# Side-chain changes in a nanobody against an antibiotic biosynthesis monooxygenase

An arginine projected from a helix of the target, an antibiotic biosynthesis monooxygenase from Streptosporangiales, into a cluster of acidic, basic and aromatic nanobody side chains. All structures, and all verdicts on whether a change helped, harmed or maintained binding, were computed rather than measured.

Target sequence: MVVITRFTVSLGGEDAFVARAEAAVEAMARRPGFRGSRIGRAADDPQLWTVVTEWEGPGAYRRALSNFDVRVAAVPLLSEARNEPSAFEVVARRDAADEQAGAGGGAPGSGGSAV

Starting nanobody: EVQLVESGGGLVQPGGSLRLSCAASGFTLARYEMSWVRQAPGKGLEWIGRIYIVVFIDYNPSLKSLVTISRDNSKNTLYLQMNSLRAEDTATYYCARTDGFDDDSGNVISALAYWGQGTTVTVSS

Predicted structure:
């Protein structure tokens, strides 16, 4: 499961948002079934930010949201997210690290990707 | 004080559509998992679906094609859109809030701590 939350961040409020988002992710990262996170800003909109988290499944995410530390550190921020669909079932996955780490298998172009 | 007030019920013809509202007060609706539940006359409670803190909605599979749950955070209000209504959709409809967490089981109803008074929908020709 991938959860993509979108936030409108006022100009000049970026450092405060990042601090809040990092604290939220830190609390969530201690929960069983957490797989990873990213905090990003839209390349073409300085006020559009995202917090992406990955989970083993929807149950892991729901259990994380009921944890006391997560409710204190993350839920207030998540409740401010834009009102857009946020939860996505992963139907296909490919990791570049898996490709690079295990992709010695005969593709000369794989060696060329070191550029 | 936590309060939930459902509205928008009434008489509707078969095949019709209806939108129910749940006005929440005493808490921020977006900070809690919320559910819609219904009870047909003489029947048990039937869970319709839930919305999490983020916009993530989980439906009863038997009702998924008939209903849409949405939330307006600026109005602290939860909605249930119902389409293609039939006589079997005649029921009292409740919104409810958890104080706890339920683990993906179909037994979501037992985790619901705060309930509205309900709004009645009657589907009749």

Numbering is sequential along each chain and follows no antibody scheme. The arginine, target R62, initially met binder E33, R50, Y52 and D104. Nearby, the binder's CDR2 lay against helix and strand residues and the target loop from N83 to A87. Each variant was compared with the template, the best design up to that point.

## F101Y

Binder F101, in CDR3, only grazed target S66. Tyrosine was predicted to leave binding about the same. It made equally slight contact, so the added hydroxyl apparently found no useful partner, and F101 was retained.

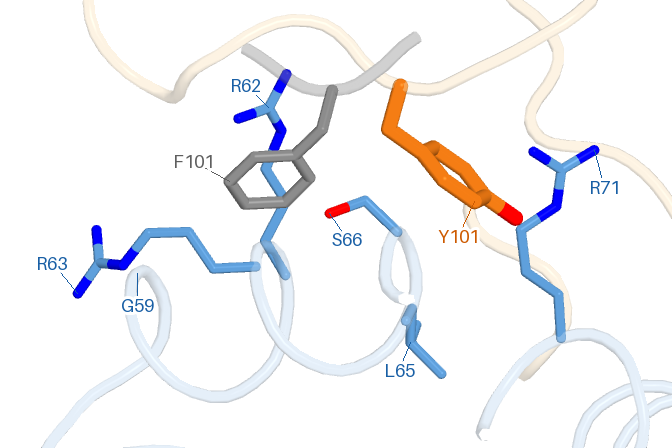
F101Y near target R62, S66 and R71, with the old side chain gray, the new one orange and target residues blue. Each close-up shows one of several predicted models, with close polar atoms joined by dashes; the text counts only contacts that most of the models share.

## Y52L

In CDR2, binder Y52 lay against target R62 and hydrogen-bonded to it. The leucine variant was predicted to bind more tightly and became the template. L52 lost the hydrogen bond but touched target Y61 and L65 as well as R62, suggesting that nonpolar fit against this helix mattered more.

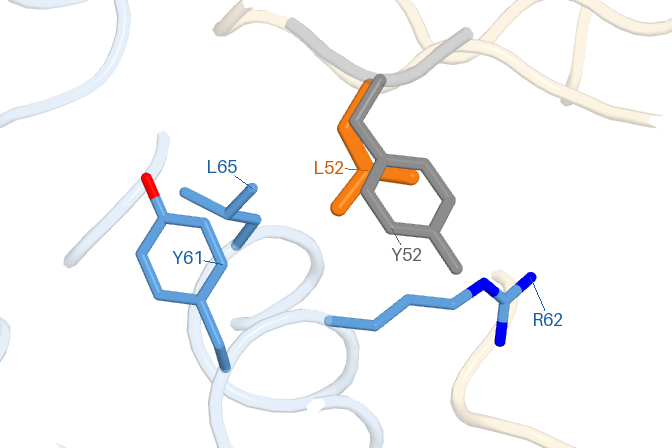
Y52L with target Y61, R62 and L65.

## V55H

Binder V55 rested on target N83, E84 and P85 and shared a backbone hydrogen bond with S86. Histidine made little difference to predicted binding and was not adopted. It kept the backbone bond and hydrogen-bonded to N83, while binder D104 lost its salt bridge to target R62, possibly offsetting any gain.

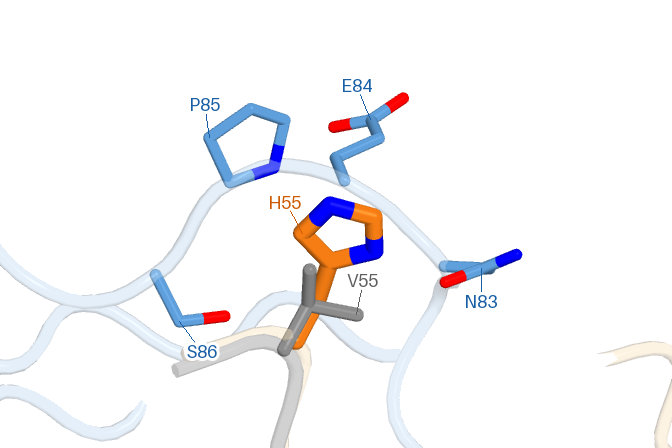
V55H beside target N83, E84, P85 and S86.

## V55K

Lysine replaced the same valine along the target's N83 to S86 loop. This change was predicted to weaken binding, and V55 stayed. The variant could not be placed reliably, so no contacts were available to explain the loss.

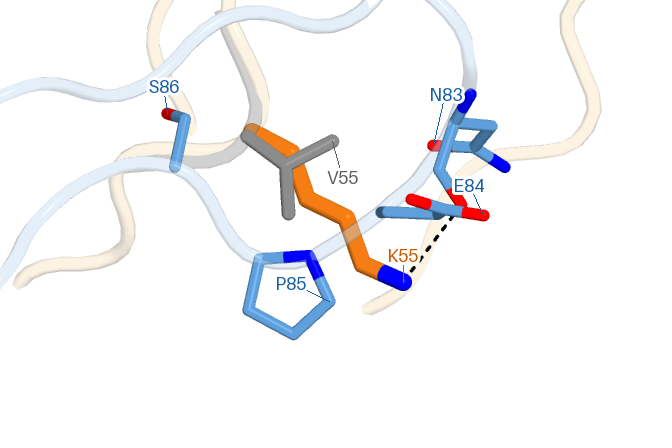
V55K with target residues N83 to S86.

## A30S

Binder A30, in CDR1, touched target S79. The serine variant was predicted to bind about as well, leaving the template unchanged. S30 made the same contact, and either small side chain seemed to fit.

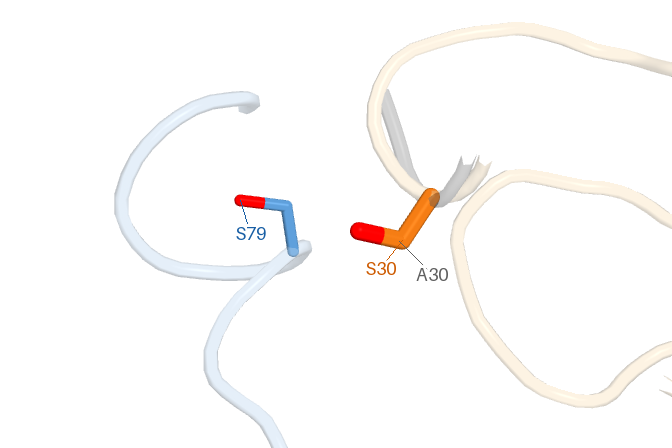
A30S next to target S79.

## D58T

Binder D58, in CDR2, had no lasting contact with the target. Threonine was predicted to strengthen binding and was carried forward. T58 had no lasting contact either, and binder A30 lost touch with target S79. The contacts did not explain the gain, which may have been indirect.

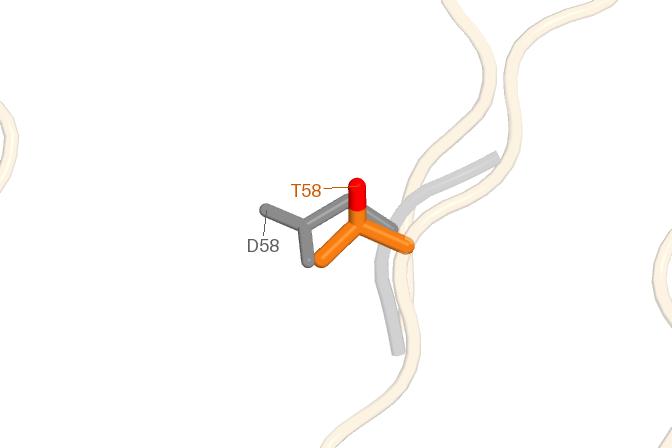
D58T, with no target residue near enough to be drawn.

## I53L

Binder I53 sat among target helix residues L65, V75, L78 and S79. With leucine, the nanobody was predicted to bind more weakly, so I53 remained. L53 kept only L65 and V75. Binder R31 and V54 gained contacts, but V54 left target Y61, and V55 lost its backbone bond to target S86. Moving the side-chain branch probably shifted the surrounding CDR2 segment.

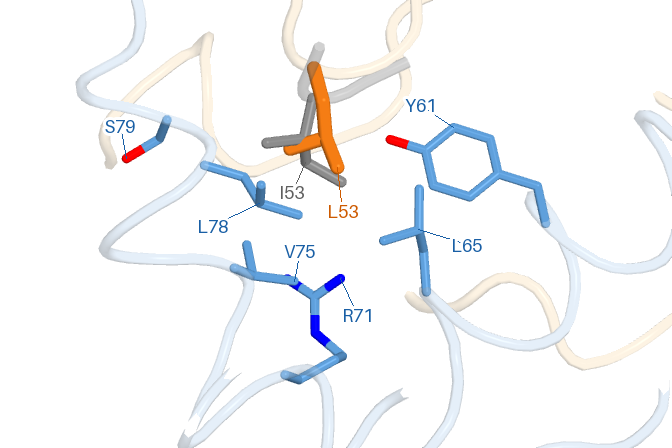
I53L among target L65, V75, L78 and S79.

## V55H

Histidine again replaced binder V55 on the target's N83 to S86 loop, now in a template carrying Y52L + D58T. Predicted binding was essentially unchanged, and valine was kept. H55 again hydrogen-bonded to N83 and preserved the backbone bond to S86. With no contact lost elsewhere this time, the extra bond appeared to be worth little.

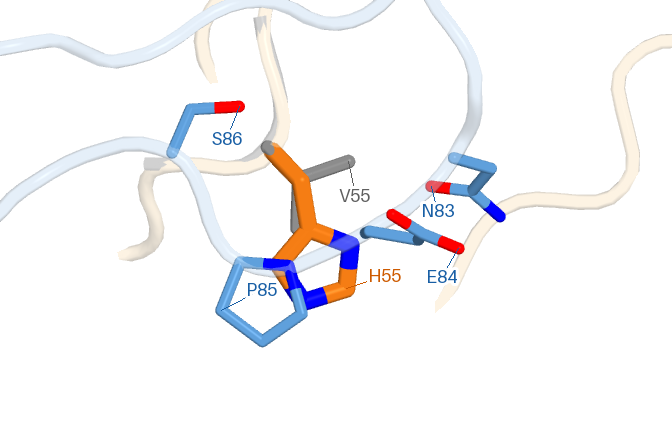
V55H alongside target N83, E84, P85 and S86.

## V54M

Binder V54 nestled against target T5, Y61 and S86. Methionine was predicted to weaken binding greatly and was discarded. No dependable model of the complex emerged, but the longer side chain may have overfilled a space suited to valine.

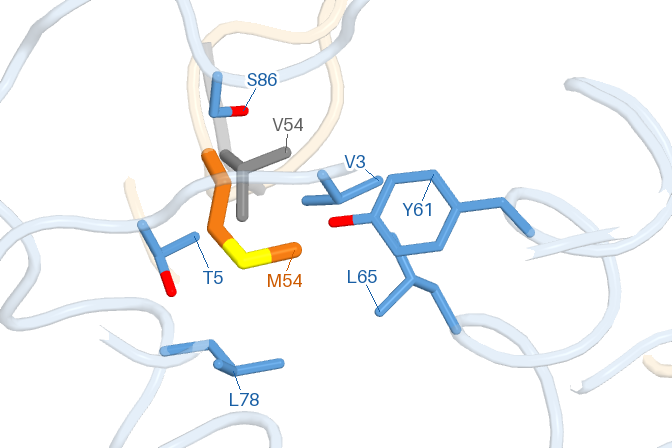
V54M with target V3, T5, Y61 and S86.

## E33D

In CDR1, binder E33 leaned on target R62 and formed a salt bridge with it. The aspartate variant was predicted to bind far more weakly, and E33 stayed. D33 held no persistent contact. Although it carried the same charge, it was one methylene shorter and probably could not reach the arginine.

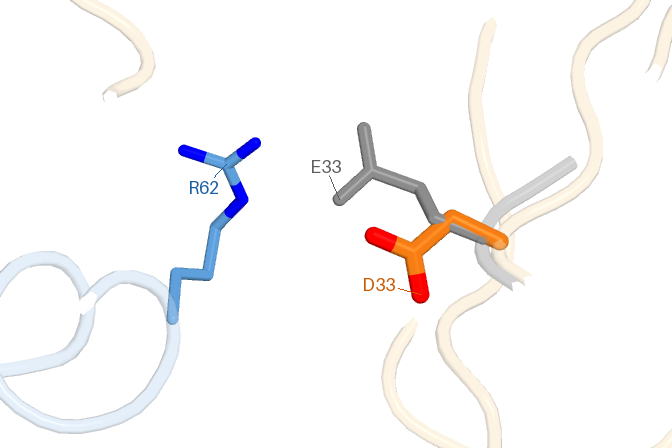
E33D and target R62.

## E33R

Arginine next replaced binder E33, the salt-bridge partner of target R62. A large loss of binding was predicted, and the template stood. The variant's placement was uncertain, but reversing the charge presumably turned attraction to R62 into repulsion.

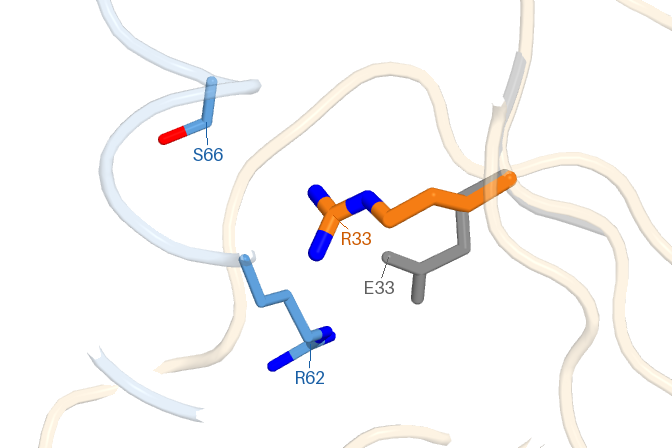
E33R laid onto the earlier design's pose, with target R62 and S66.

## F56Q

Binder F56 contacted target M1, P58, Y61 and A87. Glutamine was predicted to weaken binding severely and was not kept. No reliable arrangement was obtained, although a polar amide was likely a poor substitute for an aromatic ring on this largely nonpolar patch.

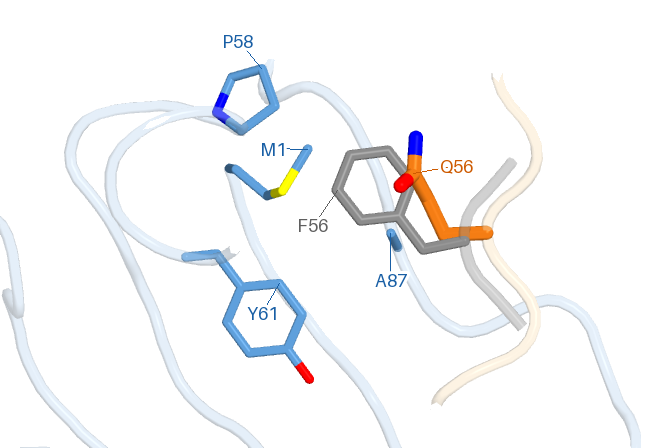
F56Q with target M1, P58, Y61 and A87.

## D104P

In the current template, binder D104 of CDR3 formed a salt bridge with target R63. The proline variant was predicted to bind comparably and was not adopted. P104 only brushed R63, which suggested that this salt bridge, unlike that of binder E33, contributed little.

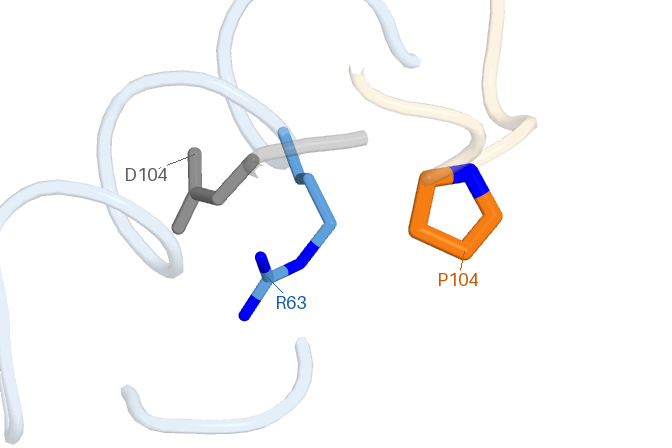
D104P near target R63, with the old binder laid onto the new pose.

## G100Y

Binder G100, in CDR3, made no consistent contact with the target. Tyrosine was predicted to strengthen binding and joined the template. Y100 settled against target S66 and R71, and binder V108 also reached S66. The ring probably filled space that glycine had left empty.

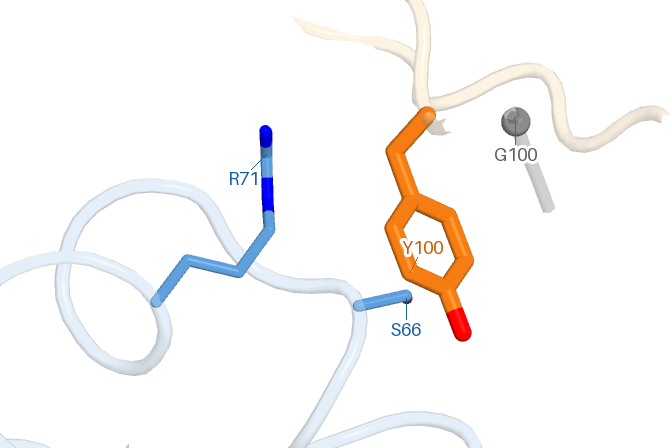
G100Y with target S66 and R71.

## D102Y

Binder D102 formed a salt bridge with target R71. The tyrosine variant was predicted to bind more tightly and became the template. Y102 hydrogen-bonded to the backbone of target S66 and lay against F68. Binder R31 also regained a backbone hydrogen bond to target R71 and contact with V75. Together, these interactions apparently outweighed the lost charge pair.

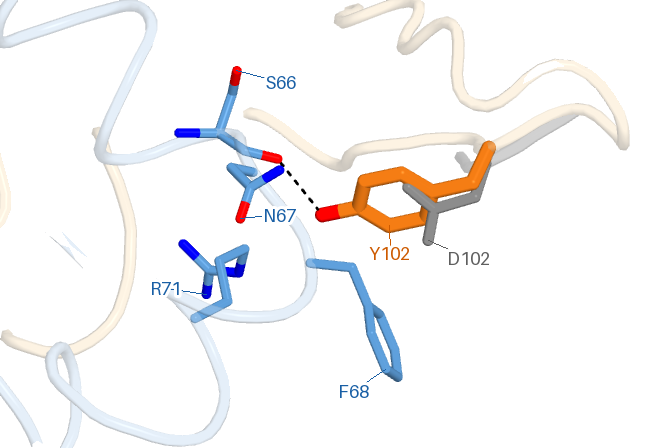
D102Y with target S66, N67, F68 and R71.

## Y102T

Threonine replaced binder Y102, which had engaged target F68 and the S66 backbone. The change was predicted to weaken binding, so tyrosine remained. T102 had no stable contact, binder R31 lost its bond to target R71, and binder V108 left S66. Threonine was probably too short to take over the ring's role.

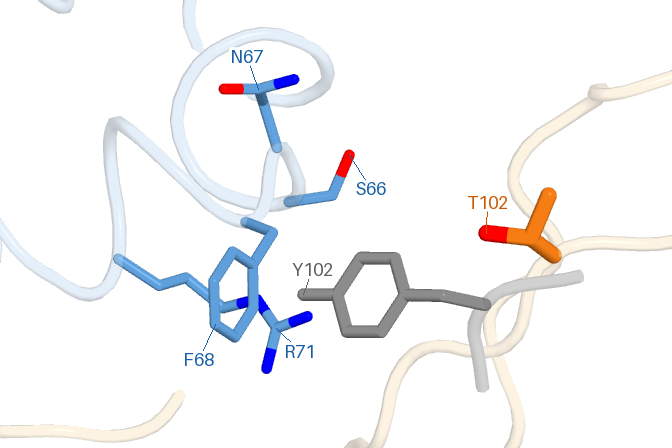
Y102T beside target S66, N67, F68 and R71.

## V54R

Arginine replaced binder V54 at its site against target T5, Y61 and S86. This variant was predicted to bind much more weakly and was set aside. R54 instead touched target A81 and hydrogen-bonded to the backbones of R82 and E84. Binder V55 lost its backbone bond to target S86, and binder A30 left S79. Like methionine, arginine seemed too long for the valine's site.

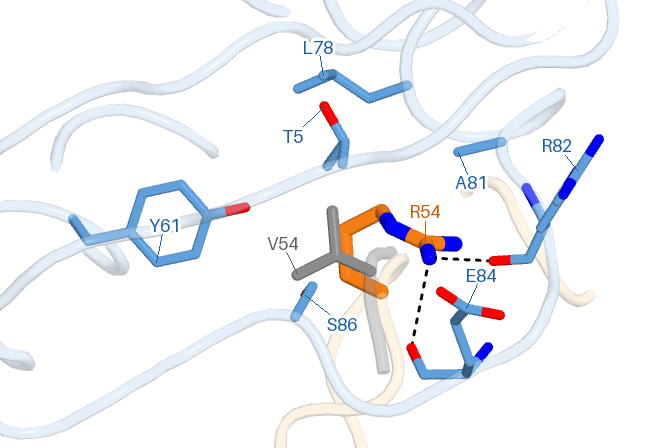
V54R among target T5, Y61, A81, R82, E84 and S86.

## L52R

Binder L52 lay against target Y61, R62 and L65. Arginine was predicted to weaken binding sharply, and leucine was retained. The complex could not be modelled with confidence, but a positive charge probably suited neither the nonpolar surface nor the adjacent R62.

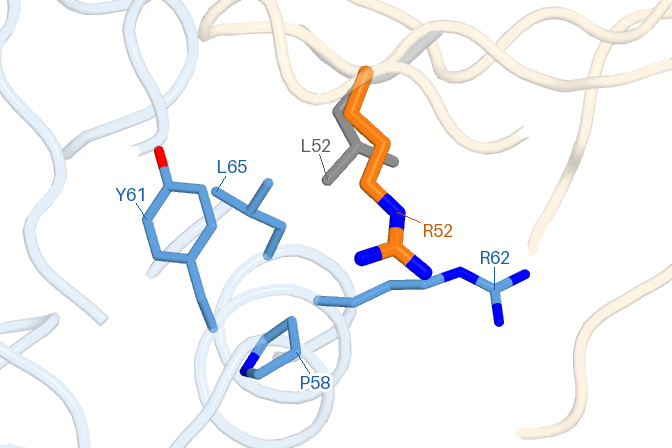
L52R laid onto the earlier design's pose, with target P58, Y61, R62 and L65.

## The design and its interface

The best design carried Y52L + D58T + G100Y + D102Y. It was predicted to bind far more tightly than the starting nanobody, and its interface was modelled with confidence.

Final nanobody: EVQLVESGGGLVQPGGSLRLSCAASGFTLARYEMSWVRQAPGKGLEWIGRILIVVFITYNPSLKSLVTISRDNSKNTLYLQMNSLRAEDTATYYCARTDYFYDDSGNVISALAYWGQGTTVTVSS

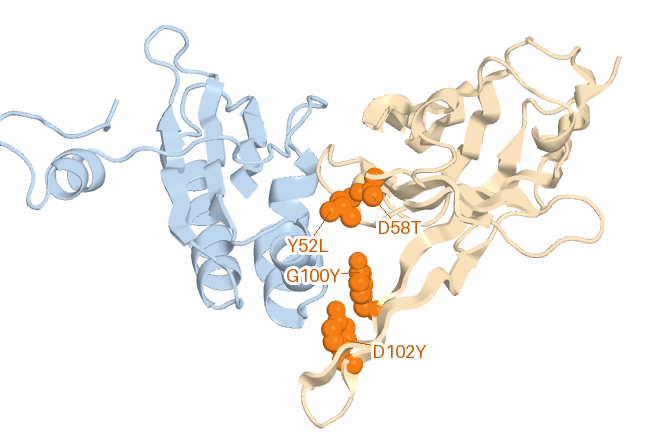
The whole final complex, with the target pale blue, the binder pale orange and side chains that differ from the start as orange spheres.

The predictions favored a nonpolar CDR2 with closely fitted shapes: leucine at 52 against target Y61, R62 and L65, isoleucine at 53 reaching L78, compact valine at 54, and phenylalanine at 56 on the patch around target P58. Binder position 55 accepted valine or histidine, both of which preserved the backbone bond to target S86. Threonine was preferred to aspartate at binder position 58, for no evident reason.

Outside CDR2, the predictions favored glutamate at 33 to reach target R62, and tyrosines at 100 and 102 to cover target S66, F68 and R71. Binder positions 30, 101 and 104 tolerated the changes tried. On this computed evidence, the changes to avoid were a shorter acid at 33, altered branching at 53, long side chains at 54, a polar amide at 56, a small residue at 102, and positive charge at 33, 52, 54 or 55.